Substitutions in a minibinder against a bS18 acetyltransferase

The target is [ribosomal protein bS18]-alanine N-acetyltransferase from Staphylococcaceae.

Target sequence: MQLEDLNTVIKIEEEAFKDTTWTIEAYTRELVMNQFAHYFILEIDDEIVGYTGIWLVIDQCQITTVAIKKSMRGKGYSHLLMEHIKEFVRGQADTISLEVRVDNTPALTLYEKSGFNYGGVRKNYYGEGLDAHVMWVNIDE

Starting binder sequence: SFLLPPSLTEEEAVERIIDQIEQHPGDYVPITAQLRAMPRRRRHRVLRLFFRTYRERYGEGEFDDLMDTSPLGVVYRGRKYTQ

Co-folded model of the target and the binder:
Amino acid sequence: MQLEDLNTVIKIEEEAFKDTTWTIEAYTRELVMNQFAHYFILEIDDEIVGYTGIWLVIDQCQITTVAIKKSMRGKGYSHLLMEHIKEFVRGQADTISLEVRVDNTPALTLYEKSGFNYGGVRKNYYGEGLDAHVMWVNIDE
Amino acid sequence: SFLLPPSLTEEEAVERIIDQIEQHPGDYVPITAQLRAMPRRRRHRVLRLFFRTYRERYGEGEFDDLMDTSPLGVVYRGRKYTQ
Repeated sequence: MQLEDLNTVIKIEEEAFKDTTWTIEAYTRELVMNQFAHYFILEIDDEIVGYTGIWLVIDQCQITTVAIKKSMRGKGYSHLLMEHIKEFVRGQADTISLEVRVDNTPALTLYEKSGFNYGGVRKNYYGEGLDAHVMWVNIDE
Repeated sequence: SFLLPPSLTEEEAVERIIDQIEQHPGDYVPITAQLRAMPRRRRHRVLRLFFRTYRERYGEGEFDDLMDTSPLGVVYRGRKYTQ
């Protein structure tokens, strides 16, 4: 992901996440200033159809975001992004973890099918009464 | 520059990490680089001792804030599931 991608990324972000705090300024800071962050785009026929982001810190990885353009969902593209993350962190991280809203059934299904296991629950992670599942997967060599 | 030589005890390494956090707020790159360079078993022992020491010294509120606002939180949460 490059700075020139952000106008398209923000359109997908706003479509995918109703109350997102991720502005173009926030993504710019993440790409330029955060040395732990790695962001990837998926292009199909020279069009950005989705993206994902991670923090890779020492030997642990956390997924920060996964999004697919609404018109391009249901085509297996989010699985391609999950496989890309796993391959990128292989030999670098022991575990990939994430937080996801307990009511986000499409994301929970993606992560379950990608081999993630349920961990604990983070109460009020997204605000009052808005809990998150913690999910994780070990990465073998 | 920030260094964690092999000659340090685990306790000494933890004290240097805490000093770096206090003296250079928000600059975790030197800490993570030195920890990544450690042998895996020593790295895991130092990290375990760091999380315990920080929580005991500054309390649960300061510990939770550090884990929620820093890249060290990624390590803390991920290690719960590492086999």

All structures and changes in binding described here are computed predictions, not measurements.

1. Changing Arg79 to Tyr, in the binder's fifth helix, is predicted to improve binding. The arginine only grazes target Gln60, whereas the tyrosine lies against target Asp59 and Gln60 and hydrogen bonds to Asp59. A ring probably covers this surface better than a flexible chain does. This candidate becomes the reference.

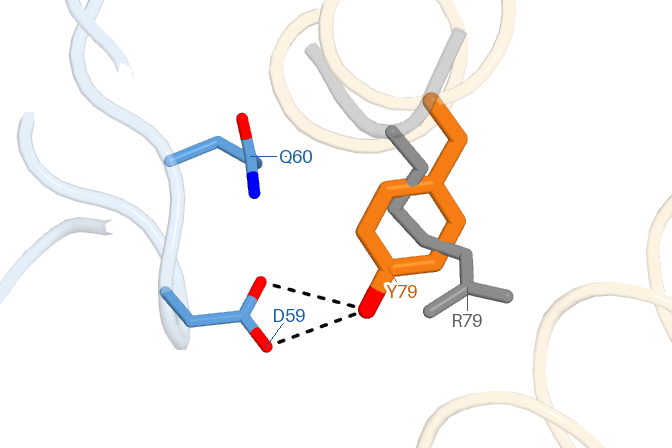
Arg79 to Tyr beside Asp59 and Gln60, with the old side chain gray, the new one orange and target residues blue. Throughout, dashed lines are the polar contacts of just the one model drawn; the text follows the consensus of the predictions, so the two can differ.

2. With Arg43 to Lys in the third helix and Gly78 to Ser in the fifth, the candidate ranks about level with the reference. Lysine preserves both the packing against target Ile58 and Asp59 and the salt bridge to Asp59. Serine adds contact with target Gln60, while binder Tyr79 loses its hydrogen bond. Neither substitution is kept.

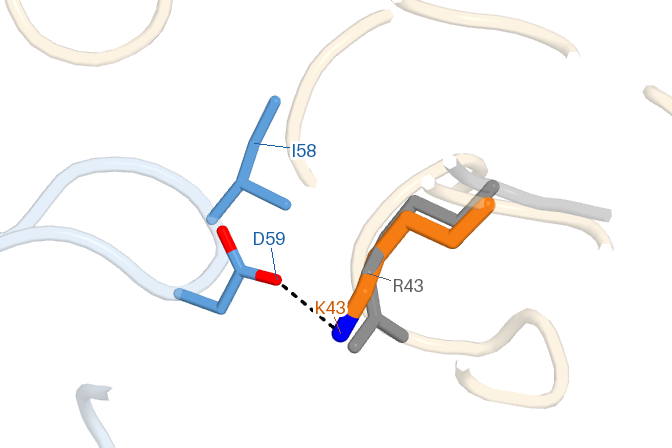
Arg43 to Lys, with target Ile58 and Asp59.

3. Tyr81 to Ile, in the fifth helix, underperforms in silico and is dropped. Tyrosine rests on target Gly119, Gly120 and Val134 and forms a backbone hydrogen bond with Trp136. Isoleucine touches Val134 and Trp136 but loses that bond and the glycines. Glycines leave a strand's backbone exposed, which probably suits a flat ring better than a short, branched side chain.

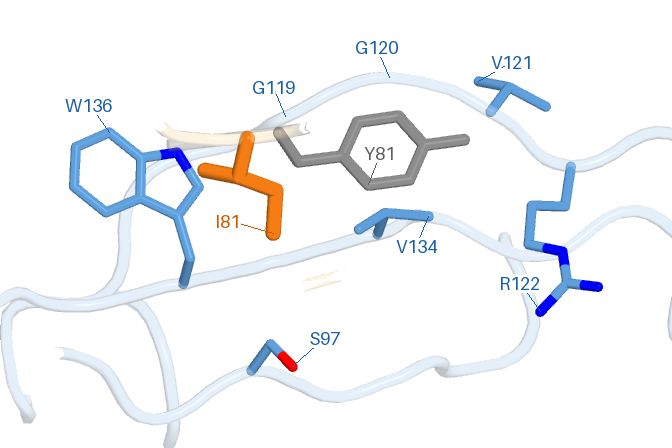
Tyr81 to Ile, with target Gly119, Gly120, Val134 and Trp136.

4. When Arg36 to Asn, in the second helix, accompanies Tyr81 to Phe, predicted binding is much weaker. Asparagine sits closer against target Ile58 than arginine does. Phenylalanine contacts target Gly119, Val134 and Trp136, but loses Gly120 and the backbone hydrogen bond. The missing hydroxyl may matter, though the two effects cannot be separated. Both substitutions are discarded.

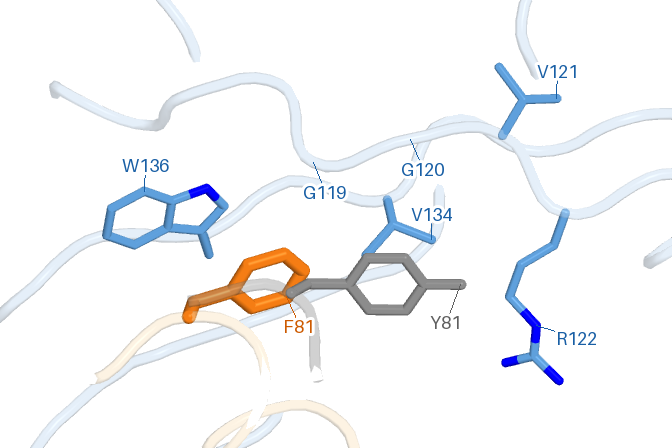
Tyr81 to Phe, with target Gly119, Gly120, Val134 and Trp136.

5. Arg77 to Tyr, in the fifth helix, leaves predicted binding essentially unchanged. Arginine hydrogen bonds to target Gln62 and pairs with Glu99, but also presses against the positively charged Arg122. Tyrosine gives up the first two partners, while packing against Arg122 and hydrogen bonding to it. Relief of repulsion plausibly offsets the lost attraction. The reference stands.

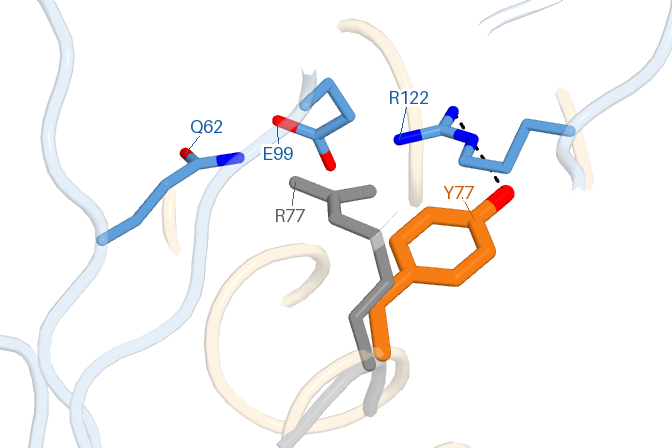
Arg77 to Tyr, with target Gln62, Glu99 and Arg122.

6. Thr82 to Gln, at the end of the fifth helix, ranks no better or worse and is not adopted. Threonine nestles against target Thr95 and Trp136. The longer glutamine instead contacts target Asp94 and hydrogen bonds to it, apparently an even trade.

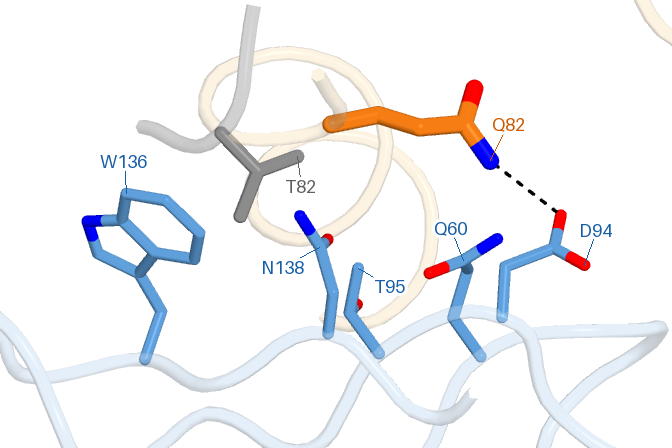
Thr82 to Gln, with target Asp94, Thr95 and Trp136.

7. Replacing Arg43 with Asn is expected to reduce affinity. Short and neutral, asparagine hardly reaches target Ile58 and Asp59, so the packing and salt bridge disappear, as does binder Tyr79's hydrogen bond to Asp59. The position seems to need length, positive charge or both, and arginine stays.

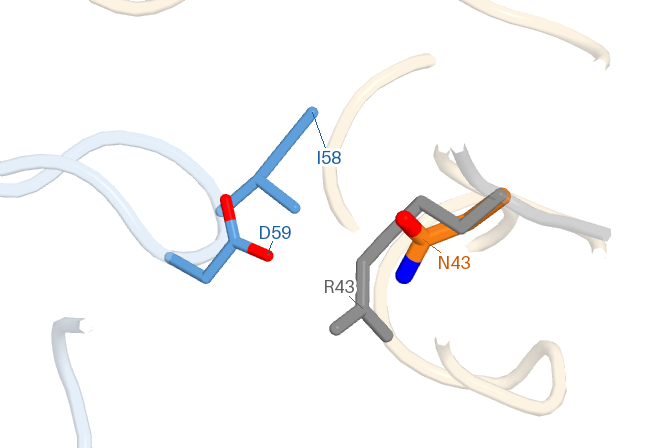
Arg43 to Asn, with target Ile58 and Asp59.

8. Thr32 to Pro, in the second helix, together with Arg43 to Met, ranks far worse and is rejected. In the reference, Thr32 contacts target Phe36 and Ile58, and Arg43 pairs with target Asp59. The candidate cannot be placed reliably on the target, so its contacts are unknown. Proline may distort the helix and methionine cannot form a salt bridge; either could contribute.

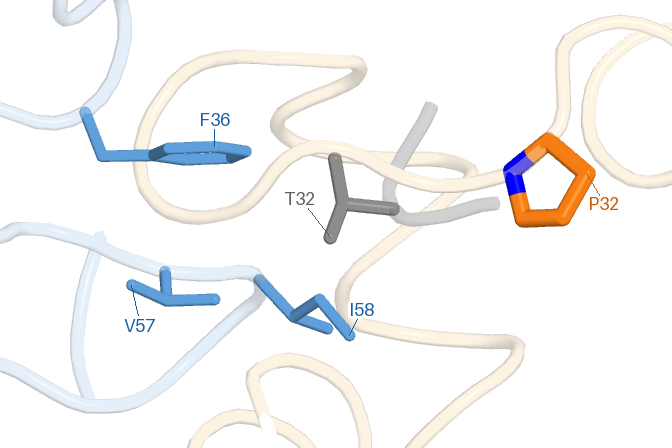
Thr32 to Pro, laid onto the reference's pose, with target Phe36, Val57 and Ile58.

9. His44 to Val, in the third helix, has little effect on predicted binding. Histidine's hydrogen bond to target Asp59 is lost, and valine finds no lasting partner. Binder Arg40 gains a salt bridge to Asp59, which may compensate, amid other shifts around target Ile58. The reference retains histidine.

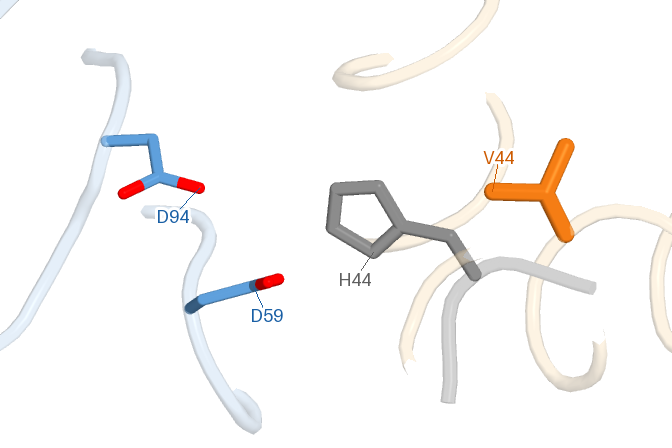
His44 to Val, with target Asp59 and Asp94.

10. Arg40 to Lys, also in the third helix, performs about equally in silico. Both side chains are long and positive, and both form a salt bridge with target Asp94, consistent with their being interchangeable here. The substitution is not kept.

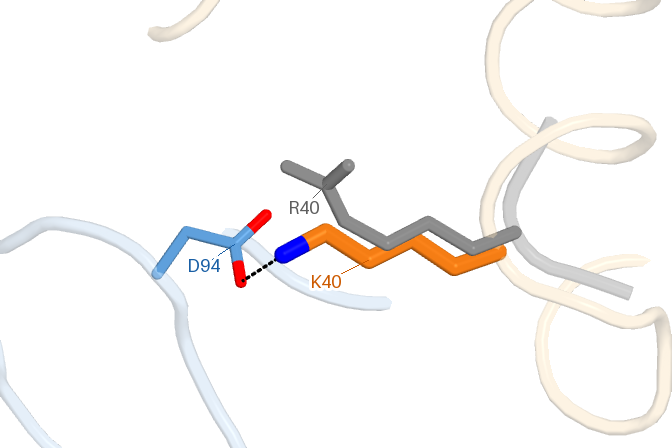
Arg40 to Lys, with target Asp94.

11. Val75 to Ala, in the fifth helix, is predicted to impair binding. Valine fits against target Val57, Ile58 and Gln60, which alanine's methyl group scarcely reaches. Binder His44 and Leu47 also lose their contacts with target Asp59 and Ile58, respectively. The smaller residue probably leaves a hydrophobic patch underfilled, and valine is retained.

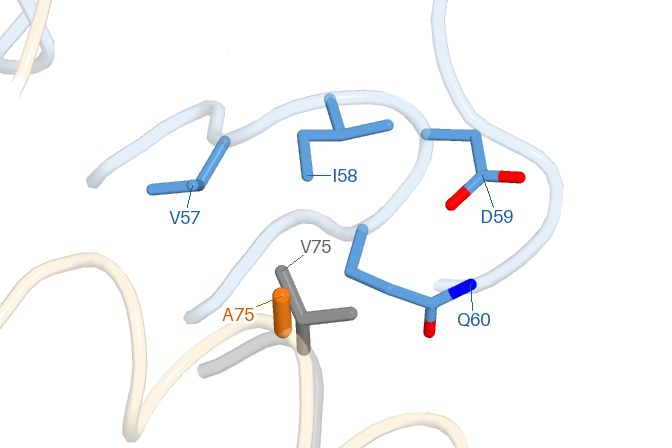
Val75 to Ala, with target Val57, Ile58 and Gln60.

12. Arg43 to His ranks worse than the reference and is set aside. Histidine still touches target Ile58, but offers Asp59 a hydrogen bond in place of a salt bridge and close packing. Since histidine is mostly uncharged at neutral pH, this supports the inference that a long, positive side chain suits the site.

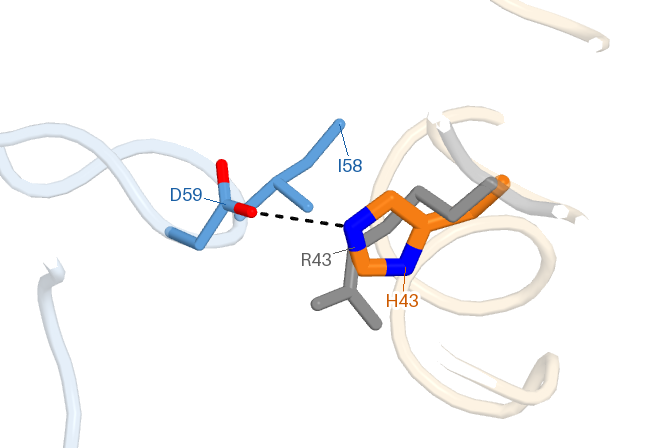
Arg43 to His, with target Ile58 and Asp59.

13. With His44 to Asn, predicted binding is weaker, so histidine remains. Asparagine only brushes target Asp59, and binder Tyr79 loses its hydrogen bond to Asp59 and its packing against Gln60. Losing histidine's own hydrogen bond is an incomplete explanation, since valine loses it without penalty. The disturbance of Tyr79 or the absence of a compensating salt bridge may account for the difference.

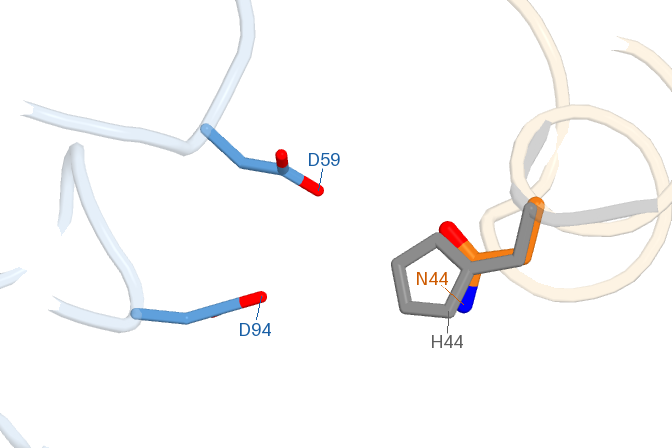
His44 to Asn, with target Asp59 and Asp94.

14. Combining His44 to Asn with Val75 to Trp is expected to reduce affinity sharply. Asparagine makes no sustained contact. Tryptophan touches target Ile58 and Gln60 and hydrogen bonds to Asp59, but leaves Val57, while binder Val74 pulls away from target Gln60 and Cys61. The drop exceeds that for Asn44 alone, suggesting that the bulky ring fits poorly, at least in this pairing. Neither is kept.

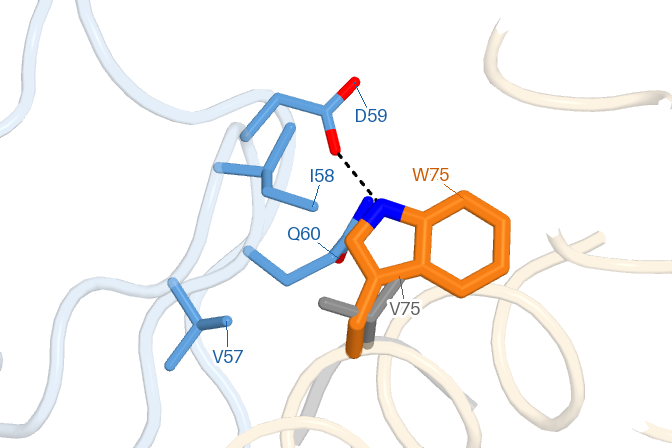
Val75 to Trp, with target Val57, Ile58, Asp59 and Gln60.

15. Asp68 to Thr, in the fourth helix, paired with Tyr81 to Trp, underperforms in silico. Threonine forfeits the salt bridge to target Arg122. Tryptophan contacts target Gly119 and Trp136, but loses Gly120, Val134 and the backbone hydrogen bond. Either substitution could be responsible, and both are dropped.

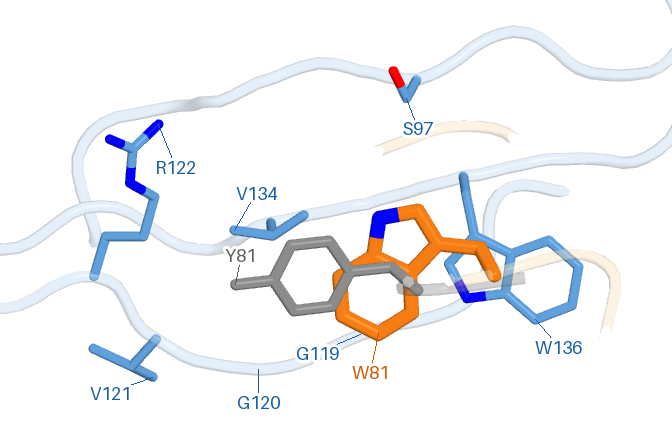
Tyr81 to Trp, with target Gly119, Gly120, Val134 and Trp136.

16. Gly78 to His makes no clear difference to predicted affinity. Glycine has little contact with target Gln60 and Thr95, whereas histidine packs against both and hydrogen bonds to them. However, binder Tyr79 and Thr82 lose contact with those same residues, and Tyr79 loses its bond to target Asp59. Histidine seems to displace its neighbours' interactions, and the reference is unchanged.

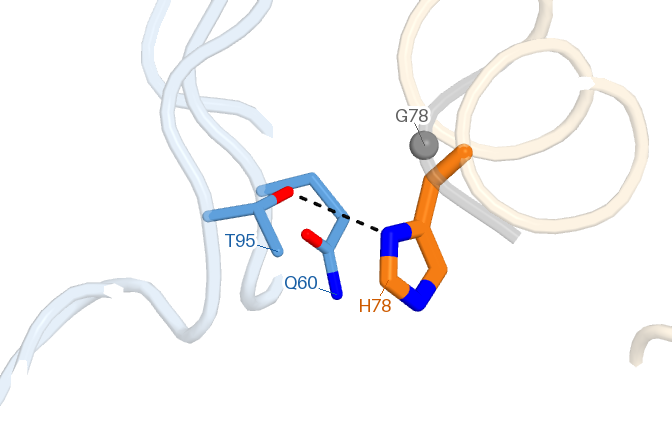
Gly78 to His, with target Gln60 and Thr95.

17. For Leu35 to Ala in the second helix plus Pro71 to Asn in the fifth, predicted binding is far weaker. In the reference, leucine covers target Ile58 and proline meets target Phe36 and Val57. No dependable bound arrangement emerges for the candidate. Stripping hydrophobic surface from both sites is a plausible cause, though their shares are unknown. Both substitutions are rejected.

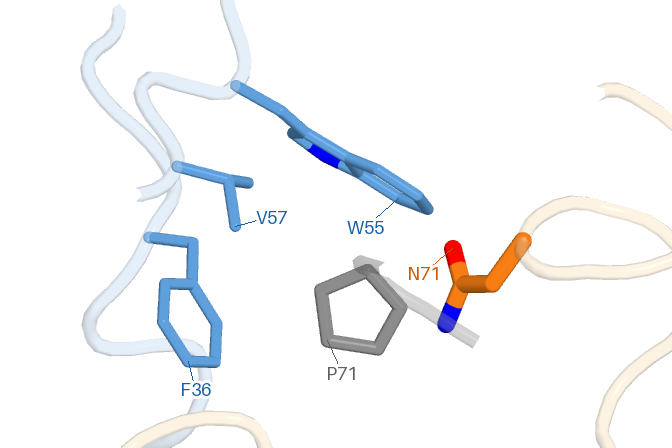
Pro71 to Asn, laid onto the reference's pose, with target Phe36, Trp55 and Val57.

18. Arg40 to Gln ranks about the same as the reference and is not carried forward. Neutral glutamine loses the salt bridge to target Asp94 and makes only glancing contact with it. That ion pair therefore appears to contribute little, as is common for charges exposed to water.

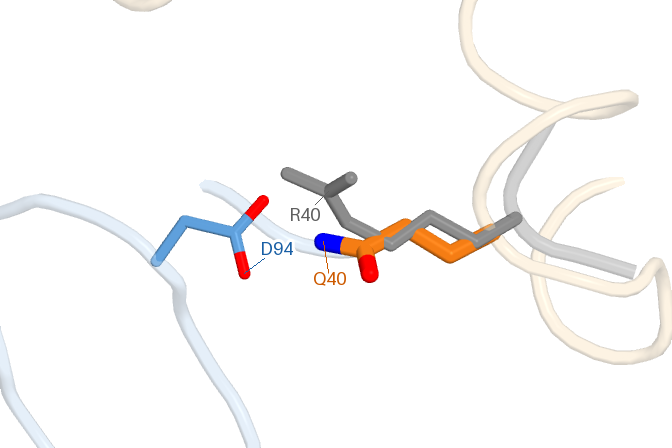
Arg40 to Gln, with target Asp94.

19. Arg77 to Tyr together with Thr82 to Ser is expected to enhance affinity. Tyrosine lies against target Arg122 without the charge repulsion, giving up arginine's links to Gln62 and Glu99. Serine keeps threonine's contacts with target Thr95 and Trp136. Tyr77 alone leaves the ranking level, so the gain seems to require Ser82, alone or in combination, although the contacts do not reveal why. This candidate becomes the reference.

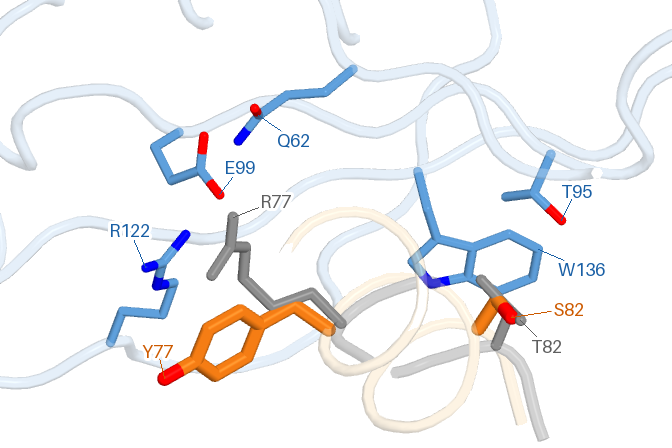
Arg77 to Tyr and Thr82 to Ser, with target Gln62, Thr95, Glu99, Arg122 and Trp136.

The best design overall carries Arg77 to Tyr, Arg79 to Tyr and Thr82 to Ser. It far outperforms the starting binder in silico, and its interface is modelled with confidence.

Final binder sequence: SFLLPPSLTEEEAVERIIDQIEQHPGDYVPITAQLRAMPRRRRHRVLRLFFRTYRERYGEGEFDDLMDTSPLGVVYYGYKYSQ

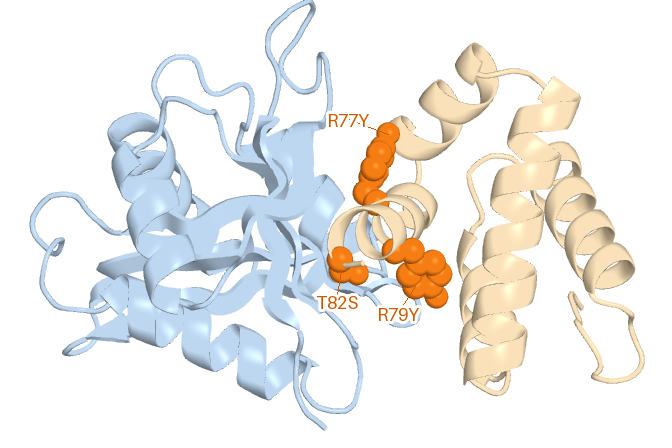
The final complex, with the target pale blue, the binder pale orange and side chains that differ from the start as orange spheres.

The predictions favor a binder that covers target Phe36, Val57 and Ile58 with close-fitting, largely nonpolar side chains. Binder Thr32, Leu35, Pro71, Val74 and Val75 supply much of this surface, with Val75 the only one tested on its own. Around target Asp59 and Gln60, they favor a long, positive residue at binder position 43 and tyrosine at 79. Tyrosine is also preferred at 81, against target Gly119, Gly120, Val134 and Trp136, and Tyr77 with Ser82 is favored as a pair. Binder positions 40 and 78 appear tolerant, and 44 accepts histidine or valine.

The predictions argue against shrinking Val75, putting a shorter neutral residue at 43, asparagine at 44 or isoleucine at 81. Proline at 32, tryptophan at 75, other aromatics at 81 and the loss of Leu35, Asp68 or Pro71 also warrant caution, though each is seen only alongside another substitution.